Engineer: The target is the bacterial plasmid stabilization protein ParE: MTCEVRLRPEAEQDLADAAAWYEEQRQGLGHKFLDEVTTTLSNIAETPLAYPNVHRGTRRAVIRRFPFGIYFQVKKATIIVVAVMHGSRNPHQWKSRT

The starting design is an 84-residue minibinder: NKSEPLLRLESLLSDFFKKNDDDEKFAAVSNLLDDFFSEYGVAFNFYVDEDDEAEIFIKTKKLSEAELDAVIEEAYYELKEFLQ

Modelled complex:
Amino acid sequence: MTCEVRLRPEAEQDLADAAAWYEEQRQGLGHKFLDEVTTTLSNIAETPLAYPNVHRGTRRAVIRRFPFGIYFQVKKATIIVVAVMHGSRNPHQWKSRT
Amino acid sequence: NKSEPLLRLESLLSDFFKKNDDDEKFAAVSNLLDDFFSEYGVAFNFYVDEDDEAEIFIKTKKLSEAELDAVIEEAYYELKEFLQ
Repeated sequence: MTCEVRLRPEAEQDLADAAAWYEEQRQGLGHKFLDEVTTTLSNIAETPLAYPNVHRGTRRAVIRRFPFGIYFQVKKATIIVVAVMHGSRNPHQWKSRT
Repeated sequence: NKSEPLLRLESLLSDFFKKNDDDEKFAAVSNLLDDFFSEYGVAFNFYVDEDDEAEIFIKTKKLSEAELDAVIEEAYYELKEFLQ
């Protein structure tokens, strides 16, 4: 089953913020972060229901090499990315988006 | 320029990731360290390269180098205990 991926504006901001932060630490590291995000999103789109439901229909996929998770919901054939944040740190930040 | 405690923490993380490719264990370790450093107001992130070597990025505006080293050393023992 092939799903369309859409990011909420808050999730787009999450990505931009994290990538900028890593780029400040080392040139090119922000790009590596976004590459891992892209890979993870592709995996989610292929098998979205393989990821654990961590809160009221919101699922989490771990991003390799970086301490971040992608939080998303599955709505029919669409994947809605609601947050990209450190693991389950500060759940109120992403739960308030759901 | 990295302090001895920071090098030890990076080594412990690197050793763990070389032996474990489990996403849930990766997330658990990430959350443990993030929770720990947050209690001290220390900004904490890391990156694991293609050789499974961890690099830790730490920022603080309030702690001296000695105070930060003590916090990092405490984080090392917290992680070591968690991994048992």

Where do they meet?

Analyst: The binder's first strand pairs with the backbone of target R65. Its two strands cover target W21, Y22, L29 and F66, while its second helix lies along target P67, H86 and S88. All structures and outcomes here are predicted rather than measured.

Engineer: The first round is E50R, at a binder loop residue that forms a salt bridge with target K32. What happens?

Analyst: It ties with the start in silico, so the start remains the running best. The arginine only grazes target R65, suggesting that the salt bridge is dispensable.

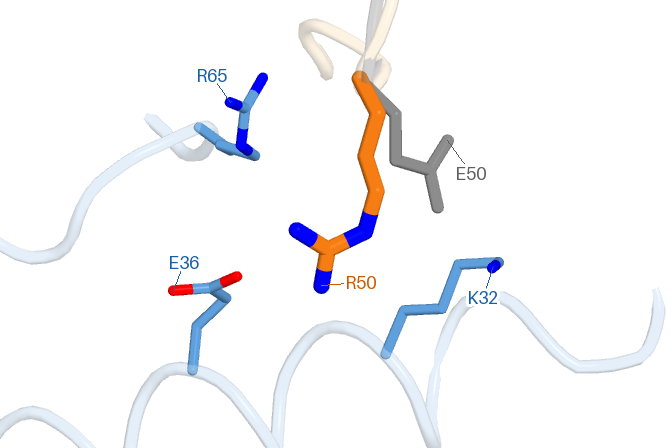
E50R with target K32, E36 and R65, showing the old side chain in gray, the new in orange and target residues in blue. Throughout, dashed lines are the polar contacts of just the one model drawn; some don't hold up in repeat predictions, and the text doesn't count them.

Engineer: What about E24D+D34E in the second helix? Binder E24 has no steady target contact, and D34 hydrogen-bonds to target H86.

Analyst: The pair comes out level and is not kept. The longer acid at 34 preserves that bond.

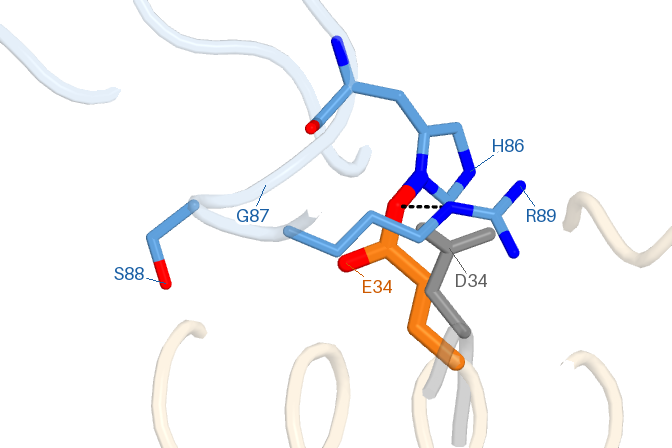
D34E with target H86, G87, S88 and R89.

Engineer: And K59M, where the second strand brushes target W21 and Q25?

Analyst: It matches the running best, so lysine stays. Methionine rests against target W21 without evident benefit.

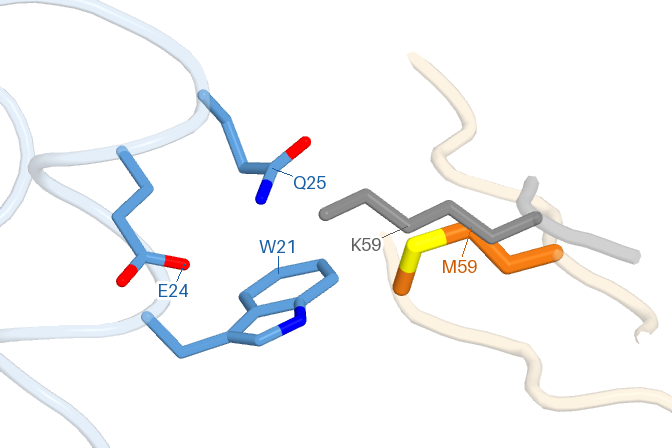
K59M with target W21, E24 and Q25.

Engineer: D35N removes a charge from the second helix, at a residue with no steady target partner.

Analyst: The prediction is about the same, and aspartate stays. Asparagine just skims target S88 and R89.

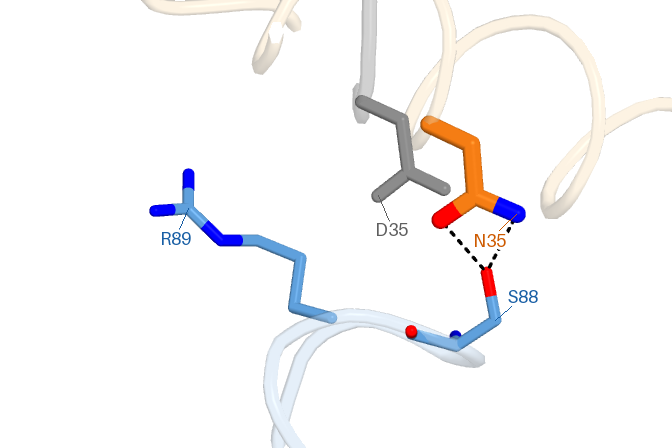
D35N with target S88 and R89.

Engineer: F44I+E55D alters both strands. Binder F44 grazes target H86, and E55 forms a salt bridge with target R26.

Analyst: This is a tie, and neither is kept. Both contacts persist, so the shorter acid apparently reaches far enough.

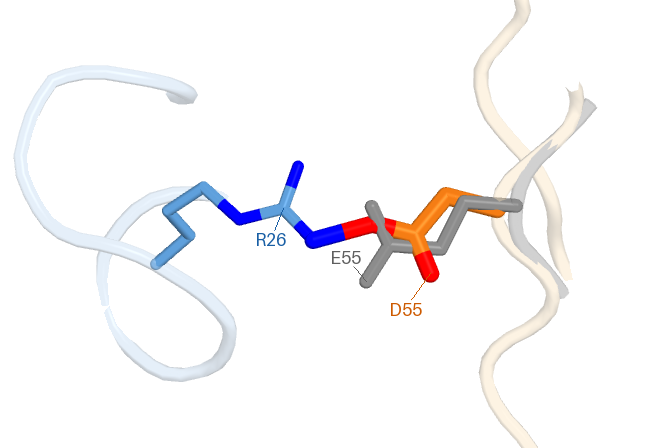
E55D with target R26.

Engineer: How does F46Y fare? This first-strand phenylalanine lies against target P67, and its backbone hydrogen-bonds to target Y22.

Analyst: It outperforms the start in silico and becomes the running best. Tyrosine keeps both contacts and adds packing against target F66. Binder F17 now engages target R64, and binder F26 moves there from target R65 and F66. A ring with a polar tip may suit this partly hydrophobic, partly charged loop, though no hydrogen bond from the hydroxyl to the target appears.

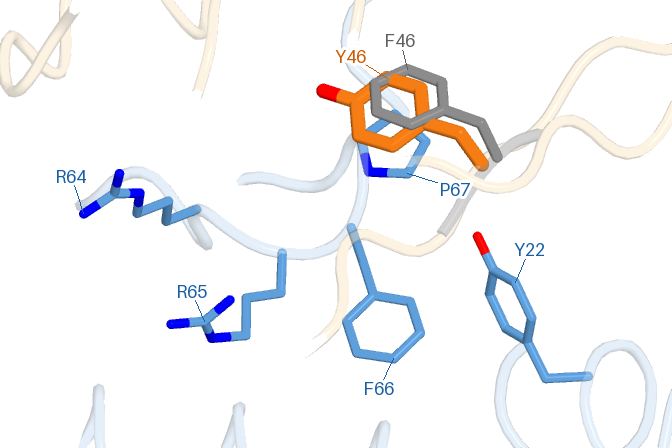
F46Y with target Y22, R64, R65, F66 and P67.

Engineer: Next is F26H+Y46Q. Binder F26, in the second helix, leans on target R64, while Y46 covers target F66 and P67.

Analyst: In silico the pair underperforms, and it is dropped. Histidine hardly reaches target R64, glutamine loses target F66, and binder F17 and D52 also let go of R64. Smaller, more polar side chains probably support this loop less well, but either substitution could be responsible.

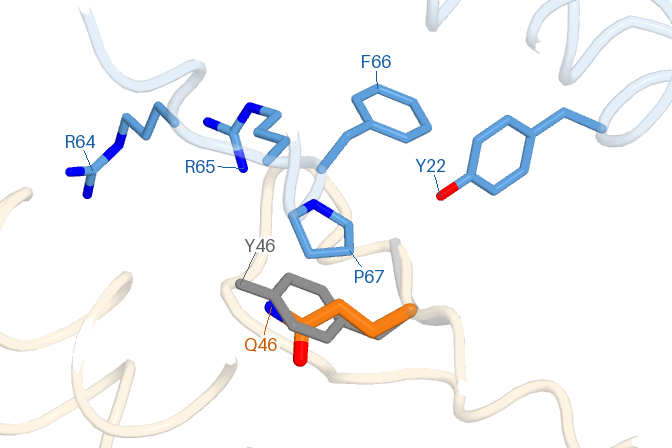
Y46Q with target Y22, R64, R65, F66 and P67.

Engineer: And N31D+N45F? Binder N31, in the second helix, brushes target G87 and S88. N45, in the first strand, sits against target W21 and Y22 and hydrogen-bonds to H86.

Analyst: It draws level, leaving the running best unchanged. The aspartate forms a salt bridge with target R60 as binder E24 loses its own. Phenylalanine trades the hydrogen bond for packing against target F68 and H86. These exchanges may cancel.

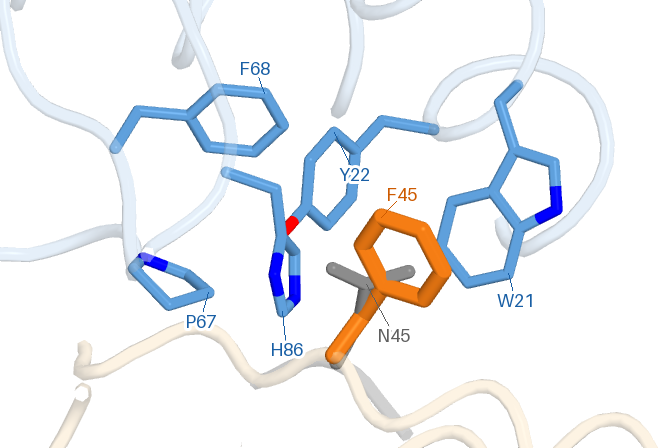
N45F with target W21, Y22, P67, F68 and H86.

Engineer: What if that same asparagine changes alone, as N45H?

Analyst: It also ties, and asparagine stays. Histidine meets target W21, Y22, F68 and H86, so broader ring contact may offset the missing hydrogen bond.

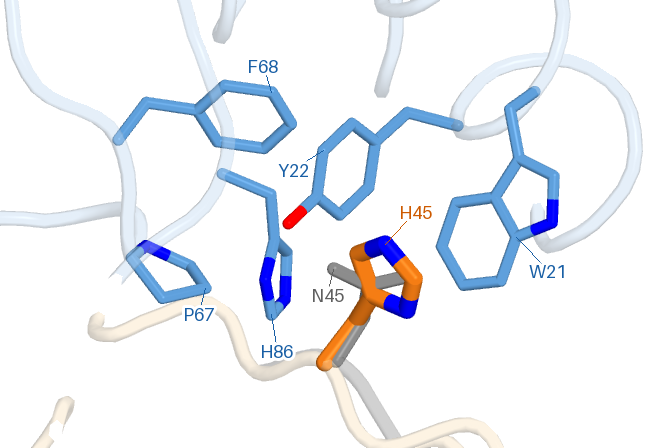
N45H with target W21, Y22, P67, F68 and H86.

Engineer: Y47W enlarges a first-strand residue lying against target L29, K32 and F66.

Analyst: The result is essentially unchanged, and it is not kept. Tryptophan touches the same residues, so its extra bulk seems to add nothing.

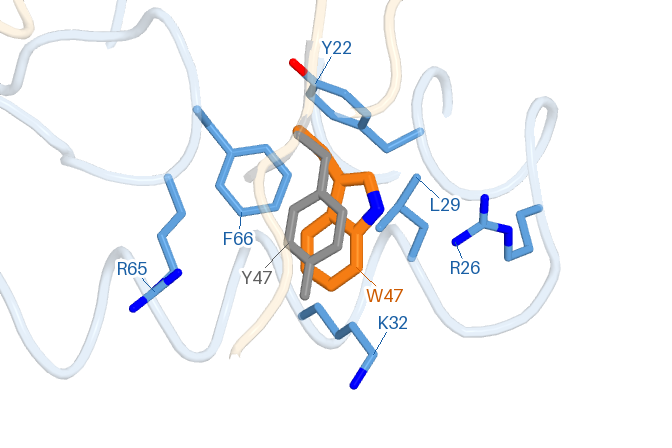
Y47W with target Y22, R26, L29, K32, R65 and F66.

Engineer: Y47A+E50H removes that ring and replaces the loop glutamate, which now only grazes target K32 and R65.

Analyst: This pair outperforms the running best in silico, and both carry forward. Alanine still touches target L29 and F66, and histidine settles against target R65, although some polar contacts disappear elsewhere. A large ring seems unnecessary at 47, and histidine may offer the arginine a flat surface, but neither substitution can be credited alone.

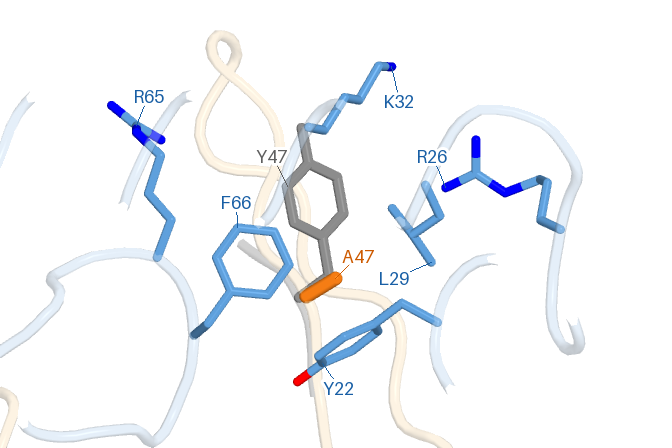
Y47A with target Y22, R26, L29, K32, R65 and F66.

Engineer: What of N31L+D52Q? Binder N31 now hydrogen-bonds to target S88, and D52, in the second strand, forms a salt bridge with target R65.

Analyst: It underperforms in silico and is set aside. Leucine lies against target R89 without the bonds to S88, and glutamine holds target R65 by a hydrogen bond instead of a charge pair. Either polar loss could matter.

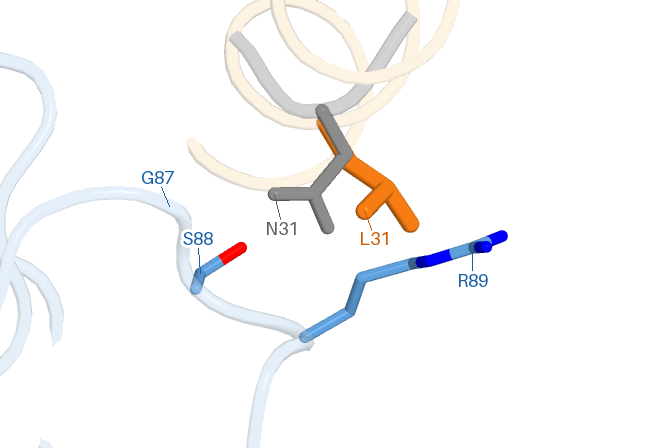
N31L with target G87, S88 and R89.

Engineer: Consider F26I+I58L. Binder F26 rests on target R64, and I58, in the second strand, has no steady target contact.

Analyst: Together they outperform in silico, giving a new running best. Isoleucine still meets target R64, and leucine gains no steady partner. Elsewhere, binder N45 regains its bond to target H86, Y46 reaches target R65 and F57 meets target Y22, while a few other contacts fade. The binder may sit differently, but the substituted residues' own contacts don't explain the gain.

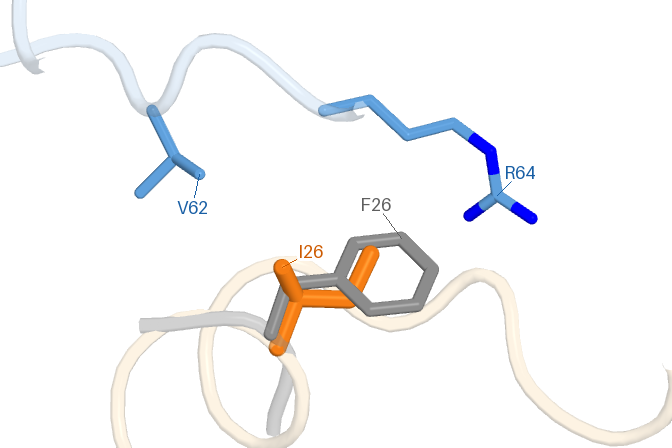
F26I with target V62 and R64.

Engineer: How about Y46D+K59N? Binder Y46 spans target R65, F66 and P67, while K59 skims target W21 and Q25.

Analyst: It underperforms by a wide margin in silico and is discarded. Aspartate keeps the backbone bond to target Y22 but packs only against P67, and binder H50 loses target R65. Asparagine still brushes target W21. Losing the ring is the likelier cause, consistent with the Y46Q round, though neither round isolates it.

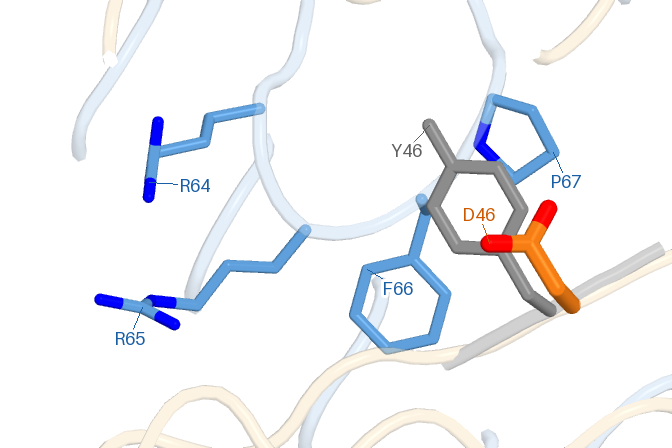
Y46D with target R64, R65, F66 and P67.

Engineer: And A47W+F57D? Binder A47 touches target L29 and F66. F57, in the second strand, covers target W21, Y22, Q25 and L29.

Analyst: In silico this heavily underperforms the running best, which stands. Tryptophan adds contact with target Y22 and Q25, but aspartate retains only target W21. Since tryptophan is tolerated at 47 in an earlier round, the probable cause is a charge replacing the ring on this largely hydrophobic patch.

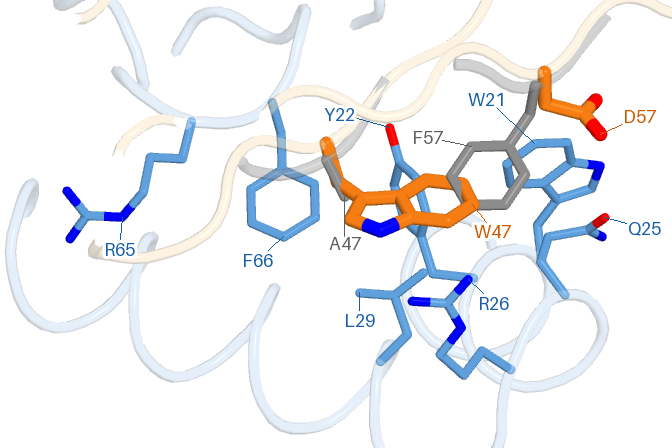
A47W+F57D with target W21, Y22, Q25, R26, L29, R65 and F66.

Engineer: Next is D34N+N45I. Binder D34 now only grazes target H86, while N45 lies against target W21 and hydrogen-bonds to Y22 and H86.

Analyst: The pair underperforms in silico and is not kept. The new asparagine bonds to target H86 and G87. Isoleucine contacts target W21, Y22 and F68 but loses both hydrogen bonds, and binder F57 slips off target W21 and Y22. Phenylalanine and histidine are tolerated at 45 without those bonds, so isoleucine's branched shape may be the trouble, or D34N may contribute.

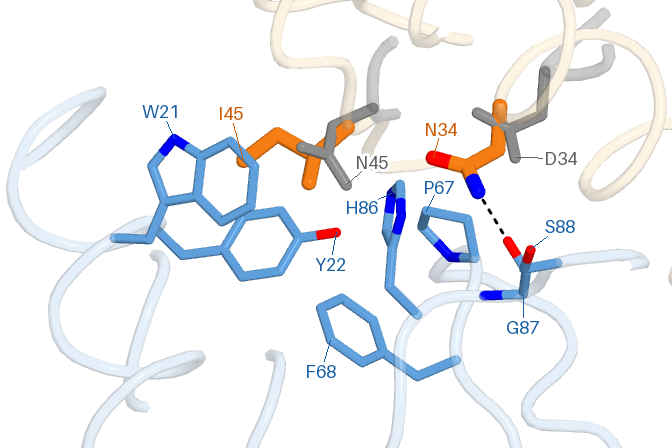
D34N+N45I with target W21, Y22, P67, F68, H86, G87 and S88.

Engineer: What does K59R do, at the lysine brushing target W21 and Q25?

Analyst: It comes out even, so lysine stays. Arginine hydrogen-bonds to target Q25, perhaps in too exposed a spot to matter.

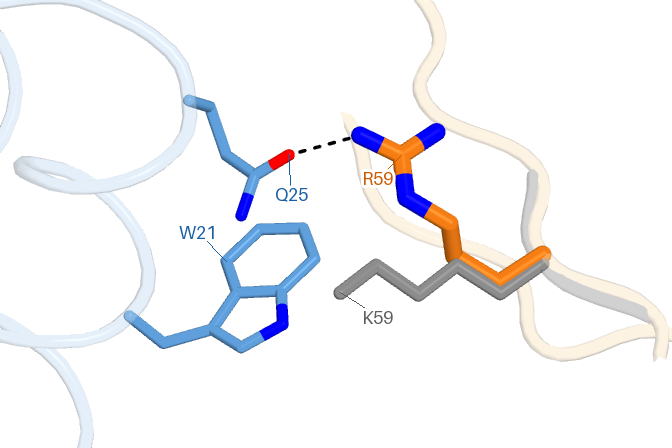
K59R with target W21 and Q25.

Engineer: Which design is best overall?

Analyst: The one carrying F26I+F46Y+Y47A+E50H+I58L, which far outperforms the start in silico and has a confidently predicted interface: NKSEPLLRLESLLSDFFKKNDDDEKIAAVSNLLDDFFSEYGVAFNYAVDHDDEAEIFLKTKKLSEAELDAVIEEAYYELKEFLQ

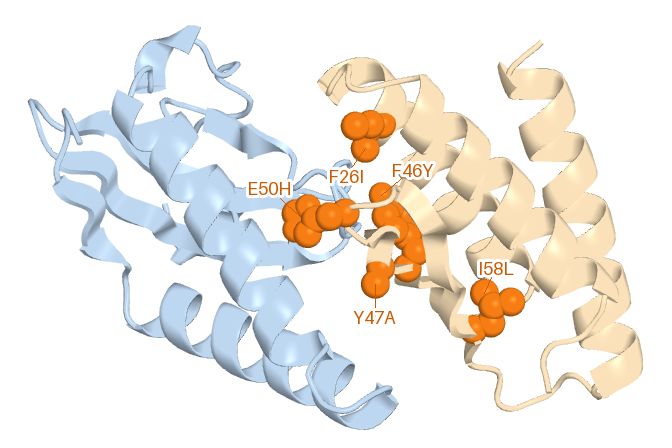
The whole final complex, with the target pale blue, the binder pale orange and side chains that differ from the start as orange spheres.

Engineer: So what does ParE want from a binder?

Analyst: The predictions favor a strand paired with the backbone of target R65, supported by aromatic side chains: tyrosine at binder 46 against target R65, F66 and P67, and phenylalanine at 57 over target W21, Y22 and L29. At binder 45, hydrogen-bonding asparagine or a flat ring serves. Alanine at 47 with histidine at 50 is favored as a pair, as is isoleucine at 26, against target R64, with leucine at 58.

Around that core, the favored design keeps binder N31 bonded to target S88 and binder D52 paired with target R64 and R65. Extra contacts from binder 59 bring no predicted gain.

The warnings all come from paired substitutions. The predictions argue most strongly against acids in place of the rings at binder 46 and 57, and also caution against more polar residues at 26 and 46, isoleucine at 45 with asparagine at 34, and giving up the hydrogen bonds at 31 along with the charge at 52.